Changing a minibinder against a pyridine nucleotide-disulphide oxidoreductase dimerisation domain-containing protein

The target is a bacterial pyridine nucleotide-disulphide oxidoreductase dimerisation domain-containing protein.

Target sequence: MRYDFIPTAVFTDPSIGTVGYSEAQAREEFGEVAVYRSAFRPLKHTLSGSTERALVKLVVDTASDRVVGLHIVGQDAGEIVQGFAVAIKAGATKAVFDSTIGIHPTLAEEIVTLRNPVASPASALDI

Starting binder: SLEELIRLEREYFEVVARLAKEYQRLEREGGEVEAKAVADITYDALEMIAILSYLIRVERRNQ

The two are predicted to dock like this:
Amino acid sequence: MRYDFIPTAVFTDPSIGTVGYSEAQAREEFGEVAVYRSAFRPLKHTLSGSTERALVKLVVDTASDRVVGLHIVGQDAGEIVQGFAVAIKAGATKAVFDSTIGIHPTLAEEIVTLRNPVASPASALDI
Amino acid sequence: SLEELIRLEREYFEVVARLAKEYQRLEREGGEVEAKAVADITYDALEMIAILSYLIRVERRNQ
């Protein structure tokens, strides 16, 4: 079976977007993964009058360095994930993400500035 | 079944939307410990959506 990297979005408040592997699926498929998370306040909040934070999670296969999952909660999540889905389907590595200069101010710039992976704790479903 | 997977995916999208609103409220009110806990749960719910979306696609291919 193959994963197609089909992006999915729901336009709720806040919006939700996801593409690629979950952390659990990536561990099953690739073994060792690196996970990056950020909760950040988008600099565009003055336009909307909002101080809301966005949440992002990035899943990387450490053997190949490929980004294999991206999961977003926040304003414009669907538009952001759609753009990154192309890069992910094309096989972009974490190194490519890191070398990409973010457009300031955008919500999406956070995705190319994640530097410190989180520890890989047992999932909340492990008992 | 495909129908059950689609229902569960929709339910998890609703859960994430609620958790994200709760996160915003806790951040506004200065509840930093609770906000972090809600963000962590929100990340887990997002992961469940990715799993369900994949399983839905596999199930459709098996028709």

All structures and outcomes here are computed, with each design judged by a score of its predicted interface and not by experiment.

1. Problem: What does Q24N/Y54H, one change in each binder helix, do to the starting design? Solution: Predicted affinity rises. The shorter Asn24 keeps glutamine's contact with target Glu52 and its hydrogen bond to the backbone of target Arg53, and now also packs against that arginine. His54 still meets target Tyr3 and adds Gln25. Contacts shift elsewhere too, including a new salt bridge from binder Lys21 to target Asp13. Neither change can be credited alone, and both enter the running best.

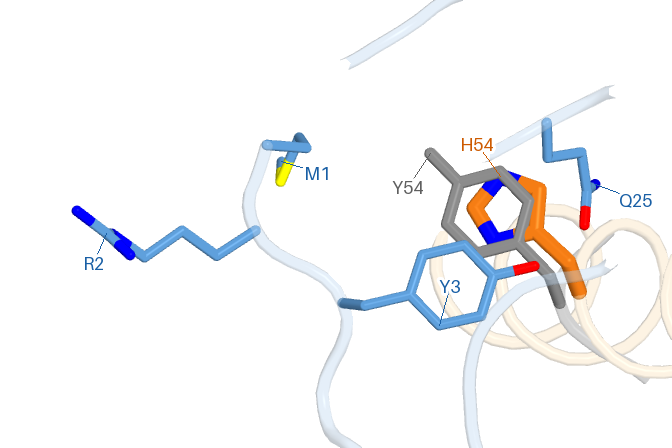
Y54H beside target Tyr3 and Gln25, with the old side chain gray, the new one orange and target residues blue. Only one of the repeated predictions is pictured each time, with dashes for its possible hydrogen bonds; some don't hold up in repeat predictions, and the text doesn't count them.

2. Problem: How does A50R, in the second helix, compare with the running best? Solution: It is far inferior by the score. Binder Ala50 rests against target Ser22, whereas the arginine design cannot be placed with confidence. A long, charged side chain probably does not fit where a methyl group sits.

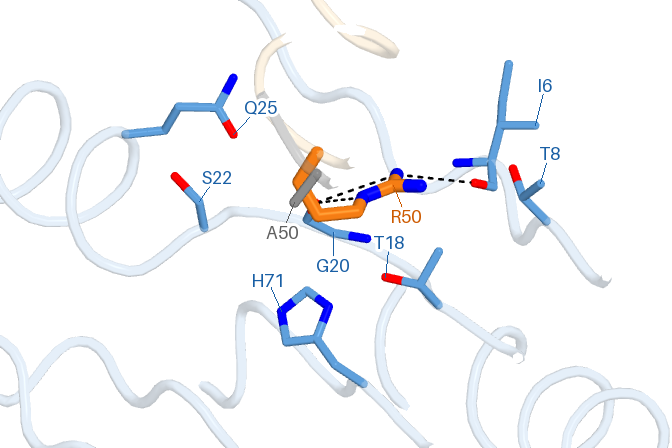
A50R among target Thr18, Gly20, Ser22 and His71.

3. Problem: What follows from A20S, which adds a hydroxyl in the first helix? Solution: Predicted affinity is lower, so alanine stays. Both residues touch target Pro14, and no lost contact explains the drop. A polar group may be costly beside that nonpolar ring.

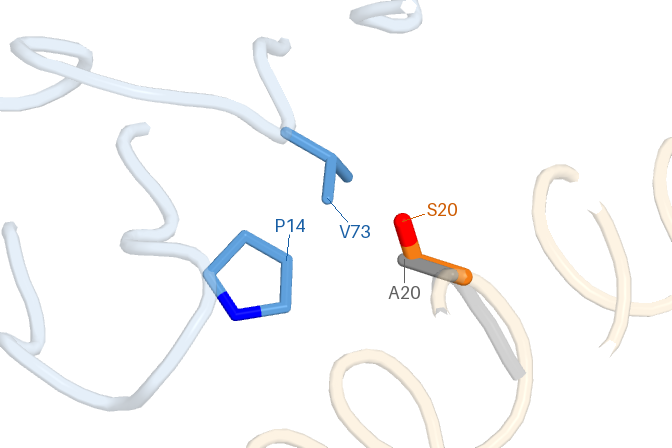
A20S near target Pro14 and Val73.

4. Problem: How does the second helix respond to L46A/H54Y? Solution: Predicted affinity falls sharply, and no reliable pose emerges. In the running best, Leu46 contacts target Val73, while His54 meets target Tyr3 and Gln25. Since the starting binder already accommodates Tyr54, the loss of leucine's hydrophobic bulk is the likelier cause.

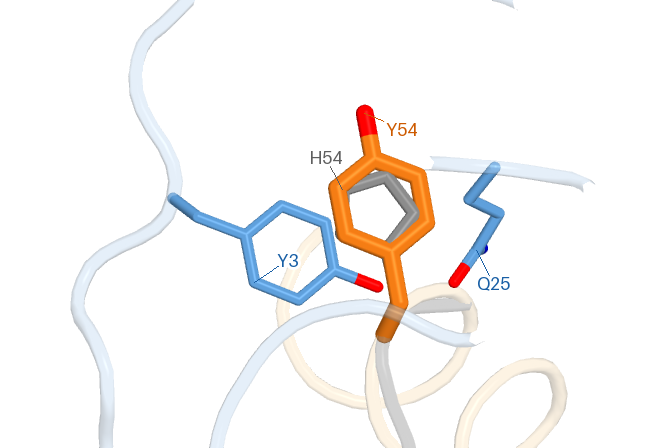
H54Y laid onto the earlier design's pose, beside target Tyr3 and Gln25.

5. Problem: What happens when A20M/Y43H enlarges a side chain in the first helix and shrinks one in the second? Solution: The design is inferior by the score. Met20 keeps target Pro14 and also reaches Arg53, Ala54, Leu55 and Val73. His43, however, retains only target Arg37, giving up tyrosine's packing against Leu55 and Lys57 and its hydrogen bonds to the backbone of Ser38 and Val56. Those losses may outweigh methionine's added contacts, though methionine could itself be a burden.

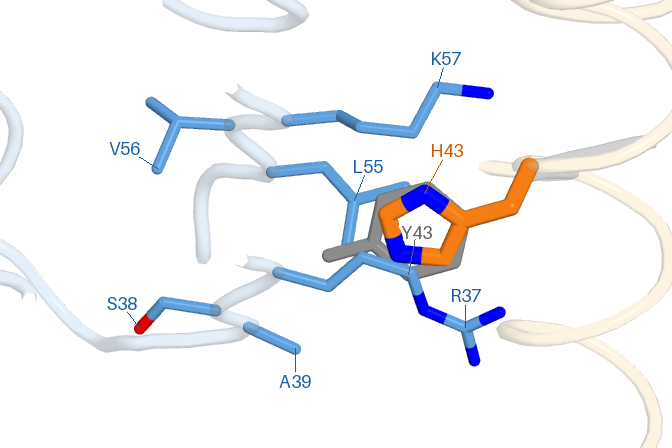
Y43H facing target Arg37, Ser38, Leu55, Val56 and Lys57.

6. Problem: Where does Y43E/R61T, both in the second helix, leave the design? Solution: Predicted affinity is far lower, and the model finds no dependable placement. The pair removes the ring that lies against the target's strands and the arginine that forms a salt bridge with target Asp4. This design alone cannot separate the two effects.

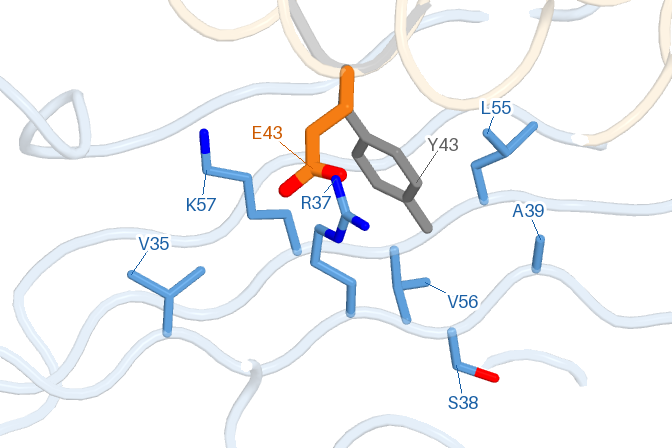
Y43E laid onto the earlier design's pose, near target Arg37, Leu55 and Lys57.

7. Problem: What is the effect of E47D, which shortens an acid in the second helix? Solution: Predicted affinity is higher, and Asp47 joins the running best. It keeps the salt bridge to target Lys57 and the contact with Ser22. In this model it no longer packs against target Glu23 or hydrogen bonds to the backbone of Glu23 and Ala24. A shorter acid may sit more comfortably here, but Glu23's like charge remains close, so the contacts do not clearly explain the gain.

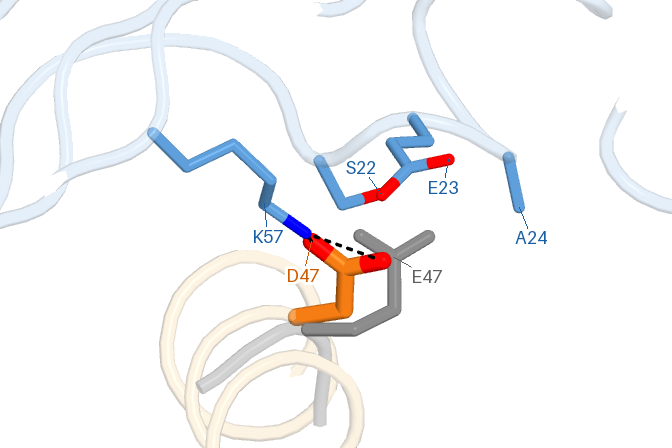
E47D with target Ser22, Glu23, Ala24 and Lys57.

8. Problem: How does D40L, trading charge for hydrophobicity in the second helix, fare? Solution: Predicted affinity is about the same, and Asp40 stays. Either side chain only grazes target Arg37, which suggests that little depends on this contact.

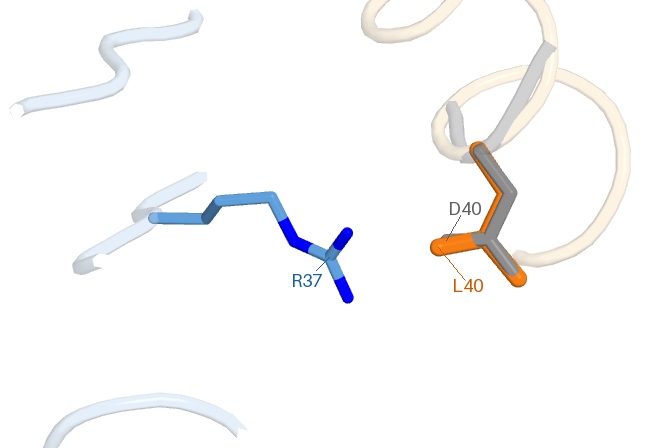
D40L next to target Arg37.

9. Problem: What comes of K36E/Y43L, both in the second helix? Solution: Predicted affinity falls a long way. Binder position 36 has no lasting target contact in either form. Leu43 preserves the packing against target Arg37, Leu55, Val56 and Lys57 but, lacking a hydroxyl, loses the hydrogen bonds to the backbone of Ser38 and Val56. Binder Asn24 and Arg28 also lose polar links to target Glu52. Hydrophobic packing alone seems insufficient at position 43.

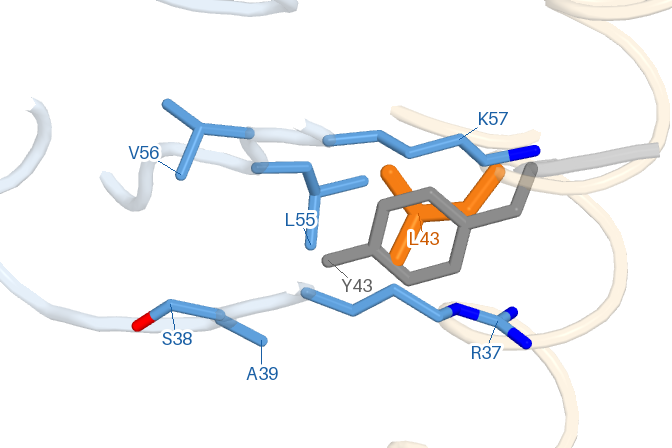
Y43L against target Arg37, Ser38, Leu55, Val56 and Lys57.

10. Problem: What does Y43E do by itself? Solution: By the score it is far inferior, with no trustworthy pose. Glutamate might seem a match for target Arg37 and Lys57, but the site apparently needs tyrosine's ring and hydroxyl. This change is enough to account for design 6, leaving the effect of R61T unknown.

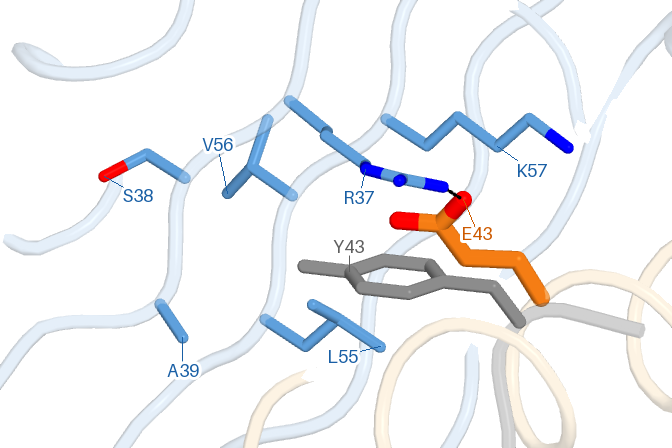
Y43E with target Arg37, Ser38, Val56 and Lys57.

11. Problem: How does Y23T/A50K, one change per helix, compare? Solution: Predicted affinity is much lower, and the binder's placement becomes uncertain. Threonine replaces a ring that covers target Ala39, Arg53 and Leu55, while lysine replaces the alanine beside target Ser22 and Tyr3. Crowding at position 50 would echo design 2, but either change could contribute.

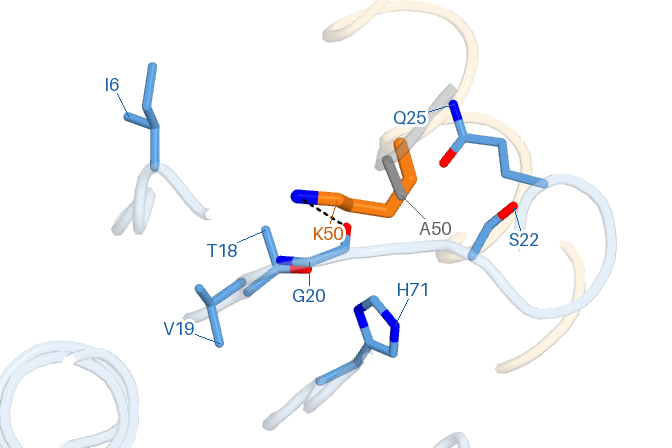
A50K among target Thr18, Gly20, Ser22 and His71.

12. Problem: What happens when Y23F removes a hydroxyl from the first helix? Solution: Predicted affinity holds level, and the running best keeps tyrosine. Phe23 covers the same target residues, Ala39, Arg53 and Leu55, so the ring appears to do the work here.

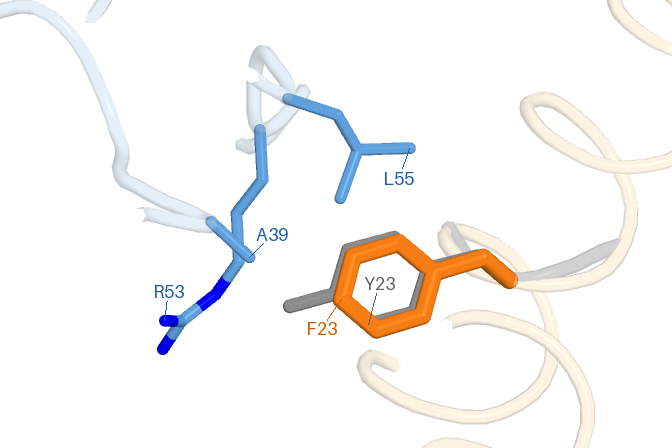
Y23F against target Ala39, Arg53 and Leu55.

13. Problem: What does H54Y, restoring the starting residue, do alone? Solution: The two designs are comparable by the score, so His54 remains. Both rings contact target Tyr3, with tyrosine exchanging histidine's contacts to target Arg2 for one to Met1. Although the background now includes Asp47, this points further toward L46A as the trouble in design 4.

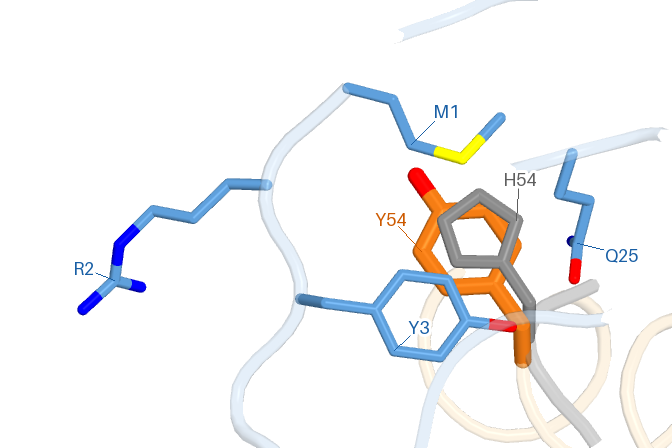
H54Y near target Met1, Arg2, Tyr3 and Gln25.

14. Problem: Where does K21E/D40E, placing a glutamate in each helix, lead? Solution: Predicted affinity falls steeply. Binder Lys21 packs against target Asp13 and Pro14 and pairs with the aspartate's charge, whereas Glu21 hardly reaches either. Polar links to target Glu52 also disappear, and a salt bridge from Glu40 to target Arg37 does not compensate. Charge reversal beside Asp13 is the likely cause, though it is not tested alone.

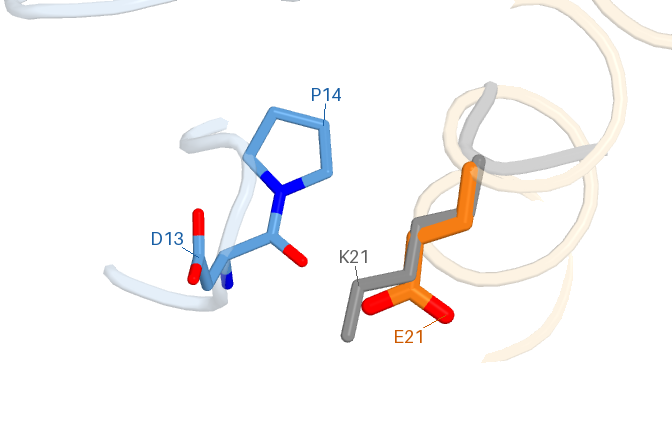
K21E beside target Asp13 and Pro14.

15. Problem: How does E27Q, neutralizing an acid in the first helix, turn out? Solution: Predicted affinity is essentially unchanged, and Glu27 is retained. Glutamine loses the salt bridge to target Arg53 but still lies against it, suggesting that this charge pair adds little.

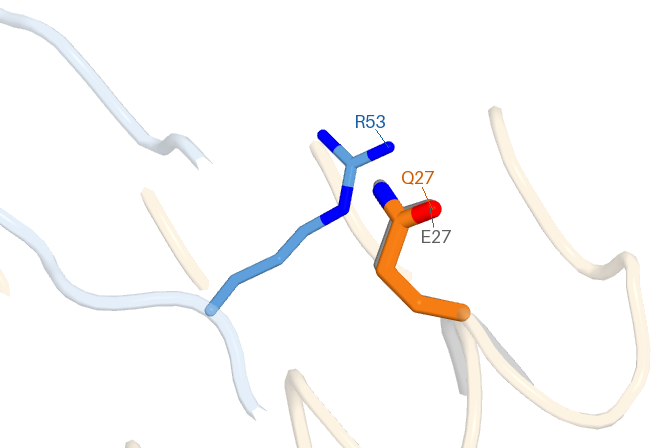
E27Q alongside target Arg53.

16. Problem: What results from F13I/I51E, in the first and second helices respectively? Solution: The design is superior by the score and becomes the running best. Ile13 keeps target Val10 but gives up phenylalanine's contacts with Thr8 and Ile16. Glu51 keeps isoleucine's contact with target Gln25 and adds packing and a hydrogen bond to Ser22. Binder Ala20 and Leu46 gain target Val73 and Ile72, respectively. A better polar match or a small resettling of the helices could explain the gain, and neither change is isolated.

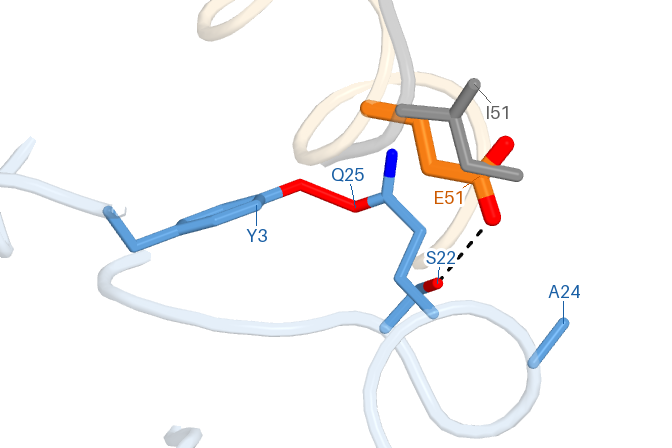
I51E with target Tyr3, Ser22, Ala24 and Gln25.

17. Problem: What does the charge reversal K36E do on its own? Solution: Predicted affinity scarcely moves, and Lys36 stays. Neither residue makes sustained contact with the target, which supports Y43L as the source of the loss in design 9.

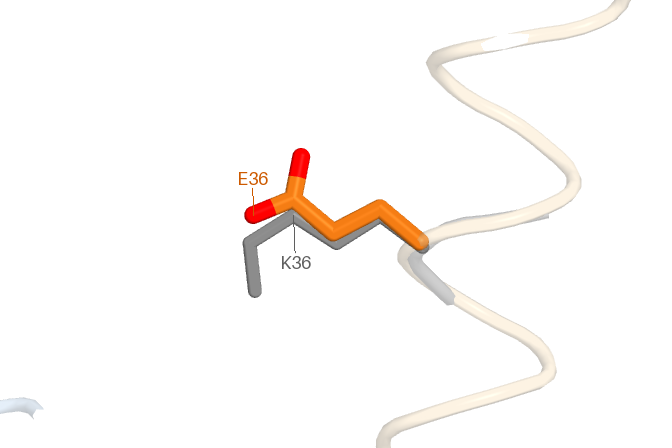
K36E, with no target residue near enough to draw.

18. Problem: How does A20E/D44S, moving an acid from the second helix to the first, fare? Solution: Predicted affinity is far lower, without a credible pose. In the running best, Ala20 sits against target Pro14 and Val73, and Asp44 touches target Leu125. A charge in that nonpolar spot at position 20 is plausibly costly, although D44S may share the blame.

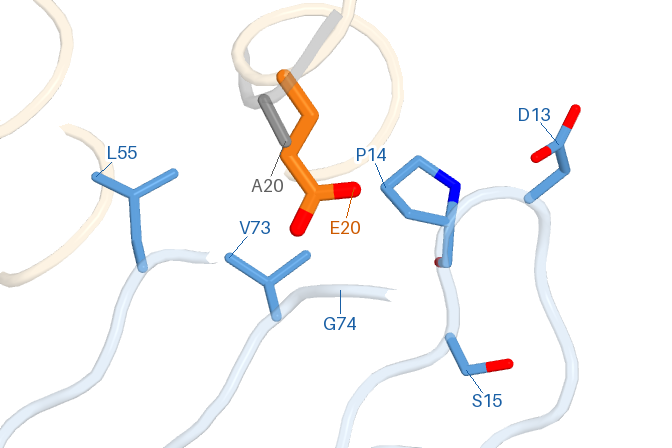
A20E laid onto the earlier design's pose, near target Asp13, Pro14, Leu55 and Val73.

The overall best is design 16, which carries F13I/Q24N/E47D/I51E/Y54H. Its predicted affinity is far higher than the starting binder's, and its interface is confidently modelled.

Final binder: SLEELIRLEREYIEVVARLAKEYNRLEREGGEVEAKAVADITYDALDMIAELSHLIRVERRNQ

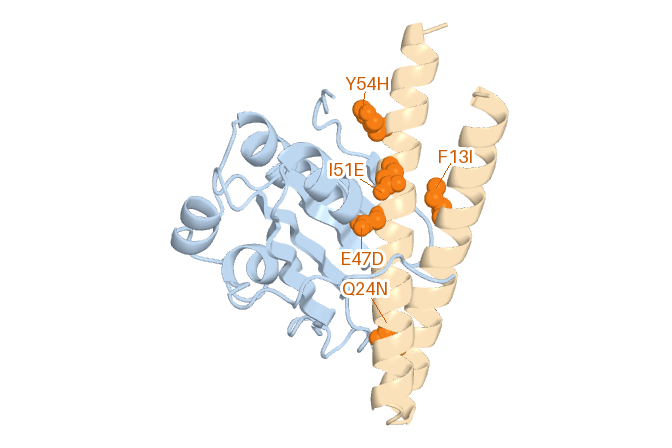
The final complex, with the target pale blue, the binder pale orange and side chains that differ from the start as orange spheres.

The predictions favor a binder anchored by Tyr43, with its ring against target Arg37, Leu55 and Lys57 and its hydroxyl bonded to the backbone of the target's strands. Every design that replaces it has lower predicted affinity. They also favor alanine at binder position 20, beside target Pro14 and Val73, and at position 50, near target Ser22. Paired changes suggest, less directly, keeping hydrophobic Leu46 against target Val73 and positive Lys21 opposite target Asp13.

Around target Ser22, the favored binder has a short acid, Asp47, paired with target Lys57, and a hydrogen-bonding Glu51, though the latter is tested only alongside Ile13. Binder positions 23 and 54 each accept either ring tried, while 27, 36 and 40 tolerate the single changes made there. The predictions argue against polar or charged residues at binder position 20, an acid at 21, and long basic side chains at 50.